# Mutating an antibody Fv against an archaeal autoantigen homolog

The binder covers a surface made of two helical stretches and the short loop between them, where charged side chains lie beside aromatic and aliphatic ones. This surface belongs to Sjogren's syndrome scleroderma autoantigen 1 from Candidatus Bathyarchaeota archaeon, and the sequence used may be a single domain of that protein.

Target: MADLLKSGAVMLPESCPVCGSPLFKFKGEVFCAKCEKPVAIIKGPEEETKLKIDQTLSFVEQNLLKKIWEANVAIEGEGDPEKLSYLTKMIHDWLTILEKIRKMKGGR

Starting Fv: VH: QVQLVQSGAEVKKPGASVKVSCKGSGYFVEFEEIHWVRQAPGQRLEWIGEIFLAVGLEKYNQKFKGRVTLTVDISASTAYMELSSLRSEDTAVYYCARQDLVKYVEIWGQGTLVTVSS VL: DVVMTQSPLSLPVTPGEPASISCRSSQSLVNSNGKNFLNWYLQKPGQSPQLLIYGASNRASGVPDRFSGSGSGTDFTLKISRVEAEDVGVYYCMQRFYSSRTFGQGTKVEIK

Structure prediction before any mutation:
Amino acid sequence: MADLLKSGAVMLPESCPVCGSPLFKFKGEVFCAKCEKPVAIIKGPEEETKLKIDQTLSFVEQNLLKKIWEANVAIEGEGDPEKLSYLTKMIHDWLTILEKIRKMKGGR
Amino acid sequence: QVQLVQSGAEVKKPGASVKVSCKGSGYFVEFEEIHWVRQAPGQRLEWIGEIFLAVGLEKYNQKFKGRVTLTVDISASTAYMELSSLRSEDTAVYYCARQDLVKYVEIWGQGTLVTVSS
Amino acid sequence: DVVMTQSPLSLPVTPGEPASISCRSSQSLVNSNGKNFLNWYLQKPGQSPQLLIYGASNRASGVPDRFSGSGSGTDFTLKISRVEAEDVGVYYCMQRFYSSRTFGQGTKVEIK
């Protein structure tokens, strides 16, 4: 156990399903030091996918907030009711998407 | 840093059509307008129309509605104004102008002389 | 139909002296937030127009601070605090509050 940590192995929070010993990760492999056999991580891909989704949603949020700001600046300089209607609709649609994103993040 | 370069001078007969191009050196941006303005010799500036690029909304001075068509080729960064059924009073310098509605920057082309004579 | 009226139409000036140009609109150009939709342009001899002032009082990028705009609603003024030789040309006001754009007649500024 101590020798594995000194060699650069990382102790994982998961335990071996067979013997209950801590699992280790070294050079991309997950294994049980007591059983001396590879162990497949059951939950790792699920957590990685969730992080990618959260990162993507955050980028979309940032982009939409920038778009809303730009449309608002255009509104300040616009007197034509028809152009104002299109700009307002853009903001409404983007706020609707932001509400969906926040529900997806809040429902976690 | 965007330049607008317009097509060259044209001589036309009454009843013909003319199509003036206006090429940007950079890409068009969503919250921009392309305006067309003309100036007959010794006269004031006269607005012809515009395209709001975000939605492709076209607006025309009613004086020219039915004779003017404004278009934009986004992939070529080029705007066009076509004026049909030309008359001698259409002799003017025709300008395009690009307005950024977010940064409040306005750039004009060099102008295109259109001469309508028999 | 919004009519834009400039005065004077001709303005001979001496370099170093102030100049003032008036623009009147037949209809109000101010919105409920107090924003005015009035631009000023300079067309130098043989050149395309250039934006000087937007929103009645905001200088466009690169415009010297000797140019200033003021006014609201229907009455607007462009001032040049000290006229320079490069300031000669025709000055236009233009309204952009309504769906069509309208220019004034122009004010020709010349060195006398």
């Amino acid at each position: 156990m101590a020798d594995l940590l000194k060699s650069g192995a990382v102790m994982l929070p998961e335990s071996c399903p067979v013997c209950g010993s801590p699992l280790f990760k070294f050079k991309g492999e997950v294994f049980c030091a007591k059983c001396e056999k590879p162990v497949a991580i059951i939950k790792g891909p699920e957590e990685e996918t969730k992080l990618k989704i959260d990162q993507t949603l955050s980028f979309v949020e940032q982009n939409l907030l920038k778009k809303i700001w730009e449309a608002n600046v255009a509104i300040e300089g616009e007197g034509d009711p028809e152009k104002l209607s299109y700009l307002t609709k853009m903001i409404h649609d983007w706020l609707t998407i932001l509400e969906k994103i926040r529900k997806m993040k809040g429902g976690r | 840093q965007v330049q607008l370069v317009q097509s060259g001078a044209e001589v036309k007969k009454p009843g013909a059509s003319v199509k003036v191009s206006c090429k940007g050196s950079g890409y068009f941006v969503e919250f921009e307008e392309i305006h067309w303005v003309r100036q007959a010799p010794g006269q004031r500036l006269e607005w012809i129309g515009e395209i709001f690029l975000a939605v492709g909304l076209e607006k025309y001075n009613q004086k020219f509605k039915g004779r003017v068509t404004l278009t934009v080729d986004i992939s070529a960064s080029t705007a066009y104004m076509e004026l049909s059924s030309l008359r001698s009073e259409d002799t003017a310098v025709y300008y395009c102008a690009r307005q950024d509605l977010v940064k409040y920057v306005e750039i004009w082309g060099q102008g295109t002389l259109v001469t309508v004579s028999s | 139909d919004v009519v834009m009226t400039q005065s004077p139409l001709s303005l001979p000036v001496t370099p170093g002296e102030p100049a003032s140009i008036s623009c009147r609109s037949s209809q109000s150009l101010v919105n409920s937030n107090g924003k005015n939709f009035l631009n000023w342009y300079l067309q130098k001899p043989g050149q395309s127009p250039q934006l000087l002032i937007y929103g009645a009082s905001n200088r466009a990028s690169g415009v010297p601070d000797r140019f200033s705009g003021s006014g609201s609603g229907t009455d607007f003024t462009l001032k040049i605090s000290r006229v320079e030789a490069e300031d000669v040309g025709v000055y236009y006001c233009m309204q952009r509050f309504y769906s069509s754009r309208t220019f004034g007649q122009g004010t020709k500024v010349e060195i006398k």

Every structure and binding effect described here is a computational prediction, not a measurement. Numbering runs sequentially along each chain instead of following an antibody scheme. Binder residues are marked VH or VL, and unmarked residues are the target's.

At the start, VH F31 rests against target E70, A71, L87, M90 and W94. VH E33 and VH E50 form salt bridges with K83, VH K59 pairs with D80 and E82, and VL F37 lies over G77, E78 and G79.

## Trial 1: VH L57W

Of the starting design and its VH L57W variant, the better predicted binder is the starting design. The CDR-H2 leucine lies against target E82 and Y86, while the tryptophan variant has no reliable modelled placement. The large ring may be hard to accommodate.

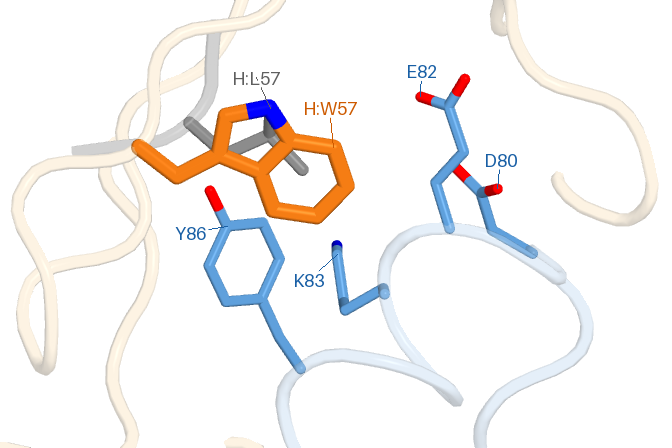
VH L57W, with the old side chain in gray, the new one in orange, and target D80, E82, K83 and Y86 in blue. The close-ups each come from a single predicted structure, whose polar contacts are dashed; the text counts only contacts that most of the models share.

## Trial 2: VH L57I

In terms of predicted binding, VH L57I is a step backward from the starting design. Whether isoleucine keeps leucine's contacts with E82 and Y86 is unclear, because the variant's position is uncertain. The two side chains are the same size, so branching next to the backbone may be the difficulty.

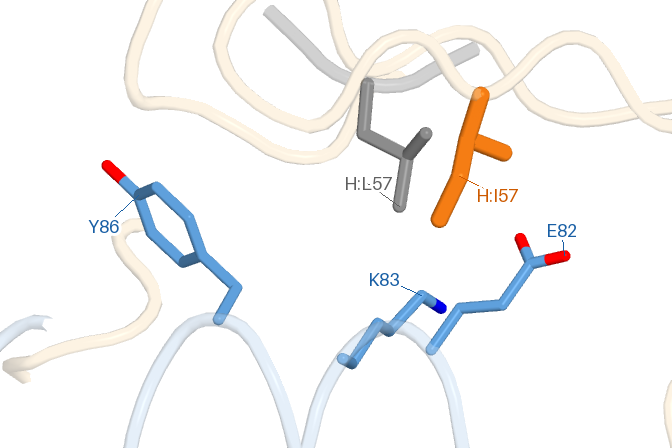
VH L57I beside target E82, K83 and Y86.

## Trial 3: VH L57H, VH Y104F and VL R101Y

Adding VH L57H, VH Y104F and VL R101Y is expected to make binding weaker. The mutations replace the leucine on E82 and Y86, strip the hydroxyl from a CDR-H3 tyrosine that hydrogen-bonds to the V73 backbone, and remove a CDR-L3 positive charge near K83. That last change could ease repulsion, but the effects cannot be separated, and no dependable complex emerges.

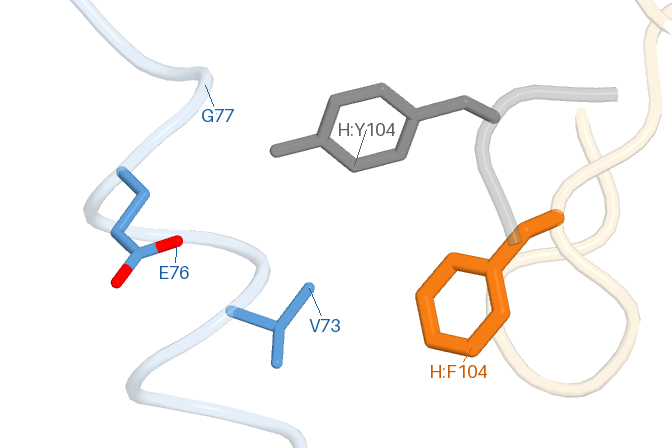
VH Y104F near target V73, E76 and G77, with the variant laid onto the earlier design's pose.

## Trial 4: VH V102L

Here VH V102L lowers predicted binding. The CDR-H3 valine sits against W69 and E70 on the first helical stretch, and the leucine variant cannot be placed with confidence. A longer side chain may fit this spot less well.

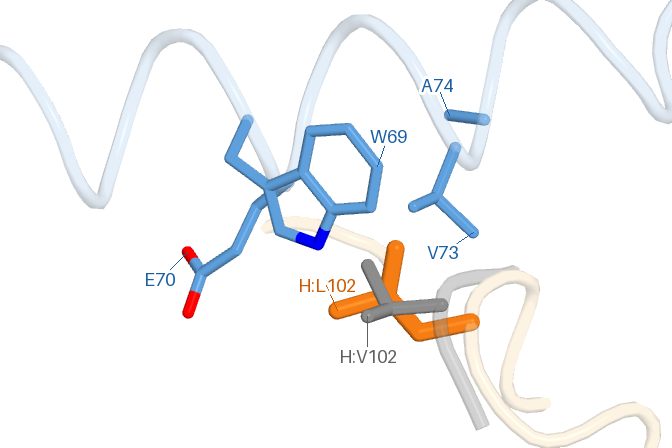
VH V102L with target W69, E70, V73 and A74.

## Trial 5: VH F31Y, VH V102A and VH Y104F

Carrying VH F31Y, VH V102A and VH Y104F, the Fv is predicted to bind more weakly than the starting design. Its new contacts are unresolved. Possible costs include a hydroxyl in the largely nonpolar patch around L87, M90 and W94, less contact with W69 and E70, and loss of the hydrogen bond to V73. No single mutation can be blamed.

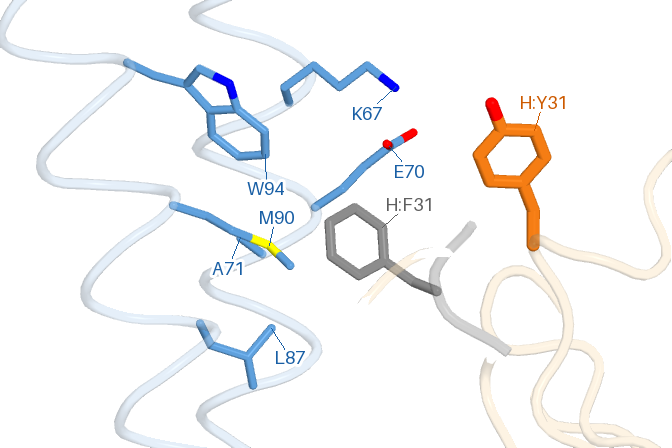
VH F31Y, overlaid on the earlier design's pose, among target K67, E70, A71, L87, M90 and W94.

## Trial 6: VL S99T

The computed affinity of VL S99T comes out about even with that of the starting design. The CDR-L3 serine only grazes D80, and threonine makes no lasting contact. Elsewhere VL R96 gains a salt bridge with E78 while VL F97 comes off G79, changes that may offset each other. The mutation is not kept.

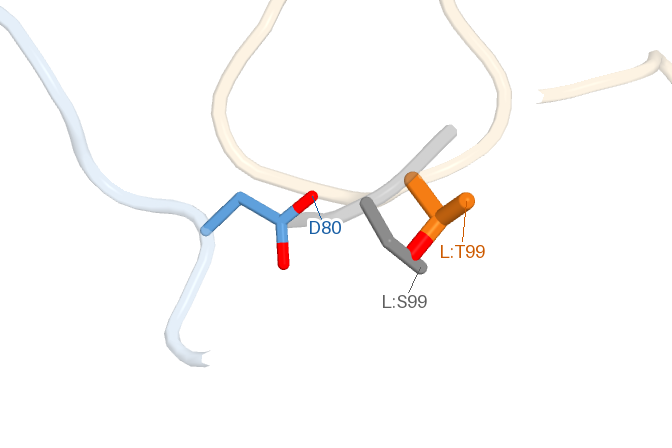
VL S99T near target D80.

## Trial 7: VH F31N, VH L57K and VL F37W

Between the starting design and the variant with VH F31N, VH L57K and VL F37W, the prediction favors the starting design. A small polar residue replaces the ring on the nonpolar patch, a charge replaces the leucine on E82 and Y86, and the CDR-L1 ring over the target's loop grows. Any of these could disturb the fit, and the modelled complex is too uncertain to say which.

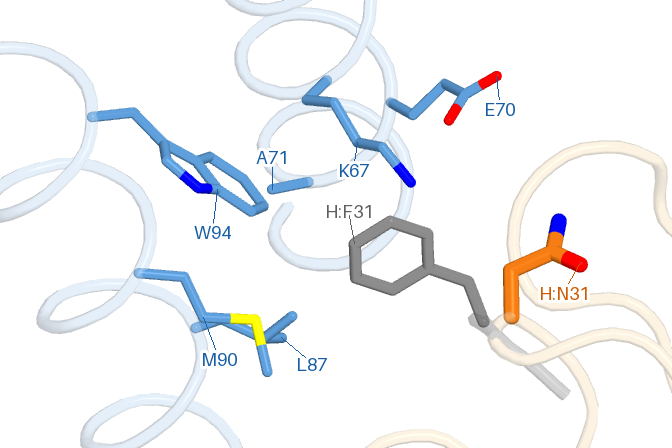
VH F31N, overlaid on the earlier design's pose, with target K67, E70, A71, L87, M90 and W94.

## Trial 8: VH A54P

For predicted binding, VH A54P is a large improvement over the starting design. The contacts do not explain it: alanine and proline both touch M90, and the only addition is VH E30 approaching the like-charged E70. Proline restricts the backbone, so it may hold CDR-H2 in a shape suited to the target. This variant becomes the best design so far.

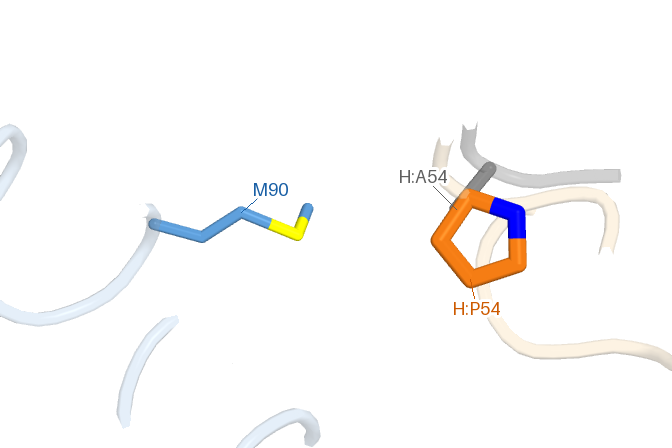
VH A54P beside target M90.

## Trial 9: VH V102F

Adding VH V102F to the best design so far is expected to weaken binding. Valine touches E70 and V73 in this design, and phenylalanine keeps both while also reaching W69, so lost contacts are not the explanation. Taken with the leucine result, this suggests that the position suits a compact side chain. Valine stays.

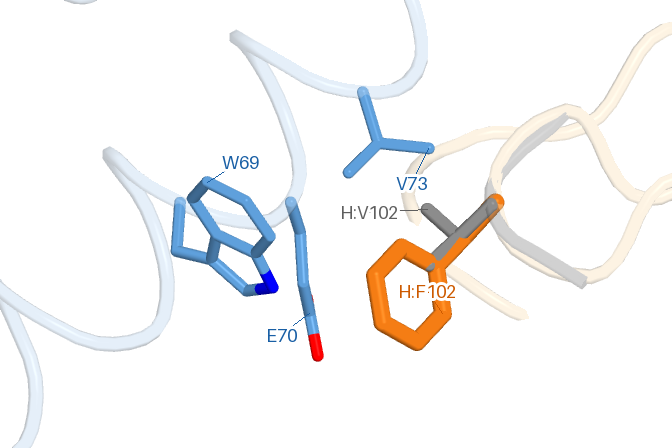
VH V102F with target W69, E70 and V73.

## Trial 10: VH F52W

Here VH F52W raises predicted binding. The CDR-H2 phenylalanine lies on K83 and L87, and tryptophan extends that coverage to Y86. Meanwhile VH L57 leaves Y86, and VH E30 is no longer close to E70. The broader ring probably covers this helix better, and reduced repulsion may help. The mutation is carried forward with VH A54P.

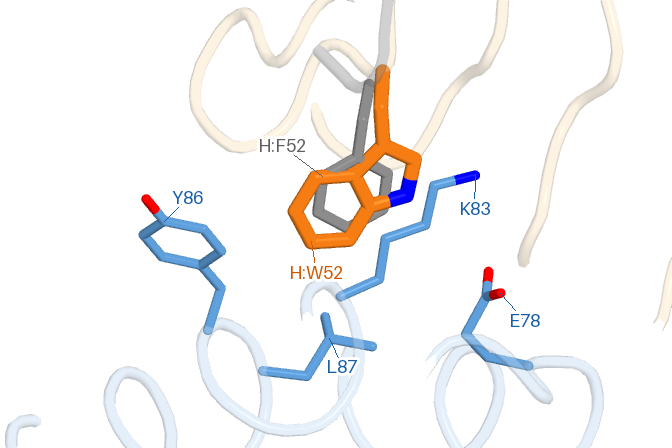
VH F52W among target E78, K83, Y86 and L87.

## Trial 11: VH E32D

With VH E32D, the Fv is predicted to be a far weaker binder than the best design so far. The CDR-H1 glutamate has no stable target contact, and the variant has no trustworthy placement, so contacts offer no explanation. The shorter side chain may alter the loop that presents the neighboring VH F31 and VH E33.

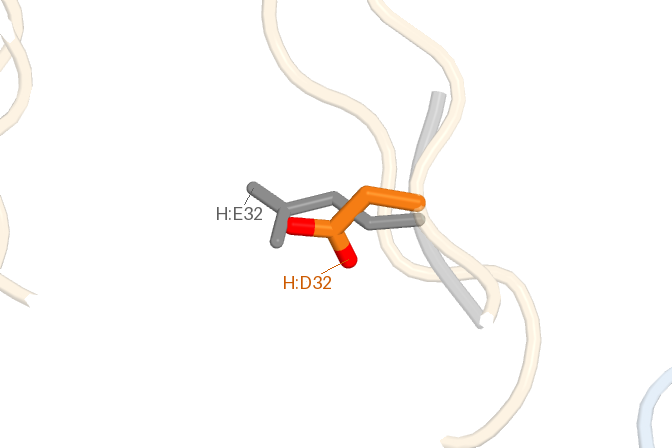
VH E32D, with no target residue close enough to be drawn.

## Trial 12: VH V55S, VH L57M and VH Y104R

Set against the best design so far, the variant with VH V55S, VH L57M and VH Y104R comes out ahead in computed affinity. Serine keeps valine's contact with Y86, and methionine reaches K83 as well as leucine's partner E82. Arginine retains tyrosine's hydrogen bond to the V73 backbone, gives up its contacts with G77, and forms a salt bridge with E76.

Elsewhere VH P54 now rests on Y86 and hydrogen-bonds to it through its own backbone, while VL F97 loses G79. The new charge pair and the adjusted CDR-H2 fit are both plausible contributors, but no mutation is tested alone. All three are carried forward.

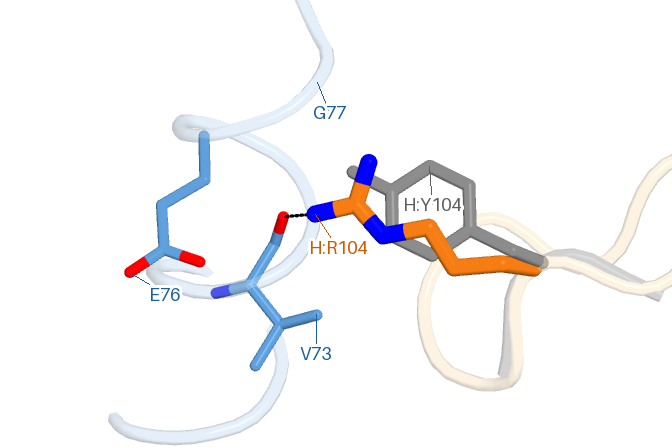
VH Y104R with target V73, E76 and G77.

## Trial 13: VL R96N

Of the best design so far and its VL R96N variant, neither is clearly the better predicted binder. The CDR-L3 arginine hydrogen-bonds to the G77 backbone, whereas asparagine has no persistent contact. VL F97 returns to G79, so the bond may be either dispensable or compensated. Arginine stays.

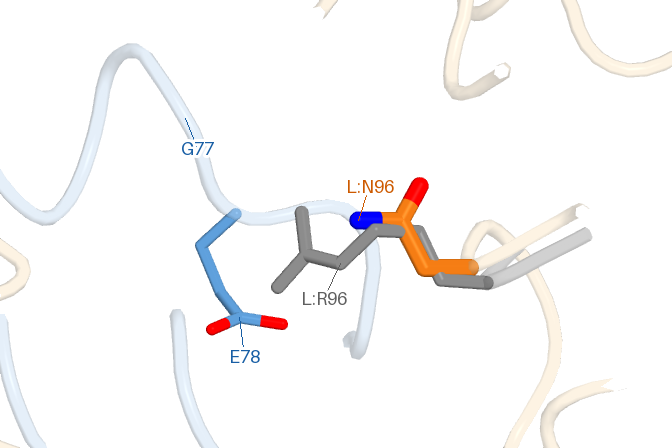
VL R96N near target G77 and E78.

## Trial 14: VL N31D

In modelled binding, VL N31D is neither a gain nor a loss relative to the best design so far. Neither residue at this CDR-L1 position steadily engages the target, which probably explains why the added charge matters little. It is not kept.

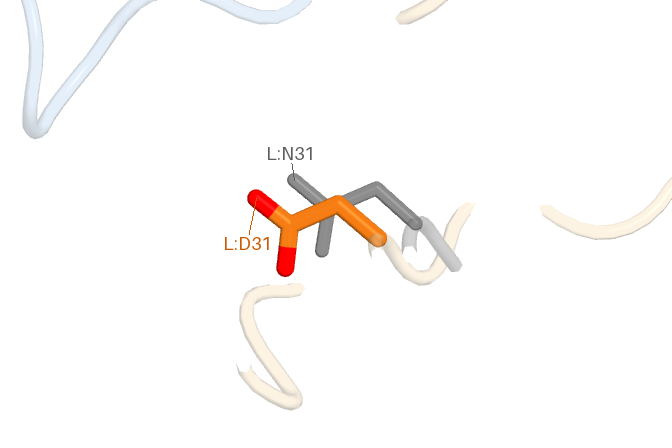
VL N31D, with no target residue near enough to show.

## Trial 15: VH E30M

Adding VH E30M is expected to leave binding about the same. This CDR-H1 position exchanges a salt bridge with K67 for nonpolar contact with W94, and the two interactions may be of similar value. The best design so far keeps its glutamate.

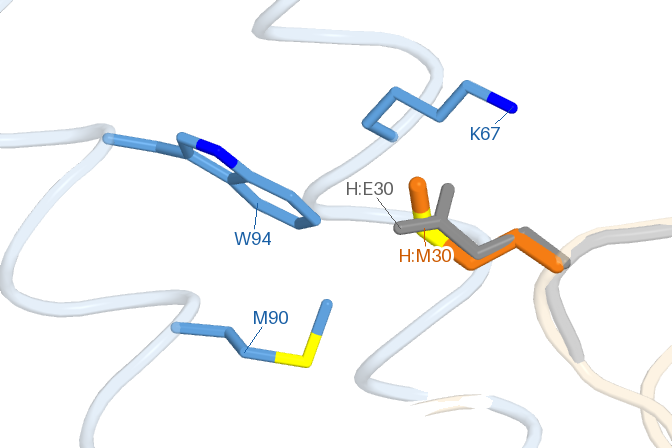
VH E30M with target K67, M90 and W94.

## Trial 16: VH P54A

Here VH P54A sharply lowers predicted binding. Alanine preserves the backbone hydrogen bond to Y86 but loses proline's close packing against that residue. Proline also helped before it touched Y86, so control of loop shape is an inference that fits both trials. Proline stays.

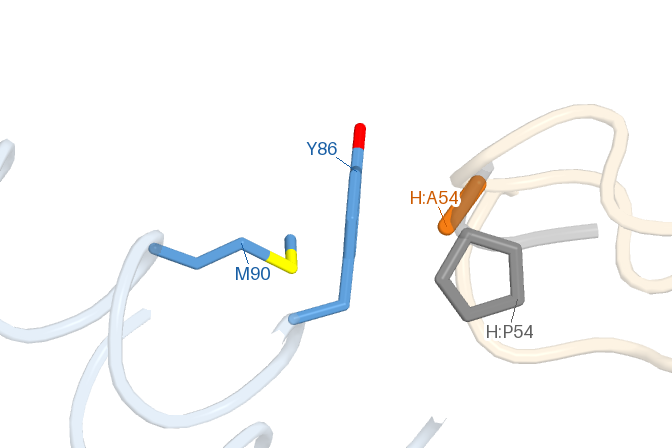
VH P54A beside target Y86 and M90.

## The final design

The overall best is the design from trial 12, which carries VH F52W, VH A54P, VH V55S, VH L57M and VH Y104R. It is predicted to bind far better than the start, and its modelled interface is moderately confident.

Final Fv: VH: QVQLVQSGAEVKKPGASVKVSCKGSGYFVEFEEIHWVRQAPGQRLEWIGEIWLPSGMEKYNQKFKGRVTLTVDISASTAYMELSSLRSEDTAVYYCARQDLVKRVEIWGQGTLVTVSS VL: DVVMTQSPLSLPVTPGEPASISCRSSQSLVNSNGKNFLNWYLQKPGQSPQLLIYGASNRASGVPDRFSGSGSGTDFTLKISRVEAEDVGVYYCMQRFYSSRTFGQGTKVEIK

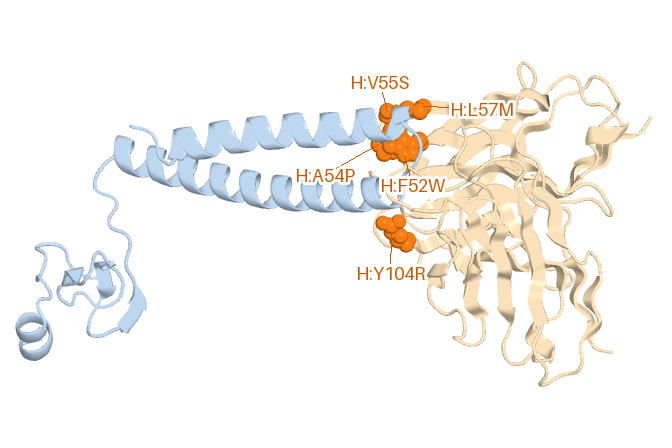
The whole final complex, with the target in pale blue, the binder in pale orange, and side chains that differ from the start as orange spheres.

## What this target wants from a binder

The predictions most clearly favor proline at VH 54 and tryptophan at VH 52, set against the helix bearing K83, Y86 and L87. Each is supported by a single-mutation comparison. Serine at VH 55, flexible methionine at VH 57 and arginine at VH 104, paired with E76, are favored as a group.

The favored design also keeps an aromatic VH F31 on the patch around L87, M90 and W94, and VL F37 over the loop, though both were changed only alongside other residues. Acidic VH E33 and VH E50 meet K83, and basic VH K59 meets D80 and E82, in modelled pairings that no trial tests. VH 30, VL 31, VL 96 and VL 99 each tolerate the one substitution tried.

The predictions argue against enlarging the compact VH V102 to leucine or phenylalanine, and against tryptophan or isoleucine at VH 57. Above all, they disfavor returning VH P54 to alanine or shortening VH E32 to aspartate, even though that glutamate has no steady contact with the target.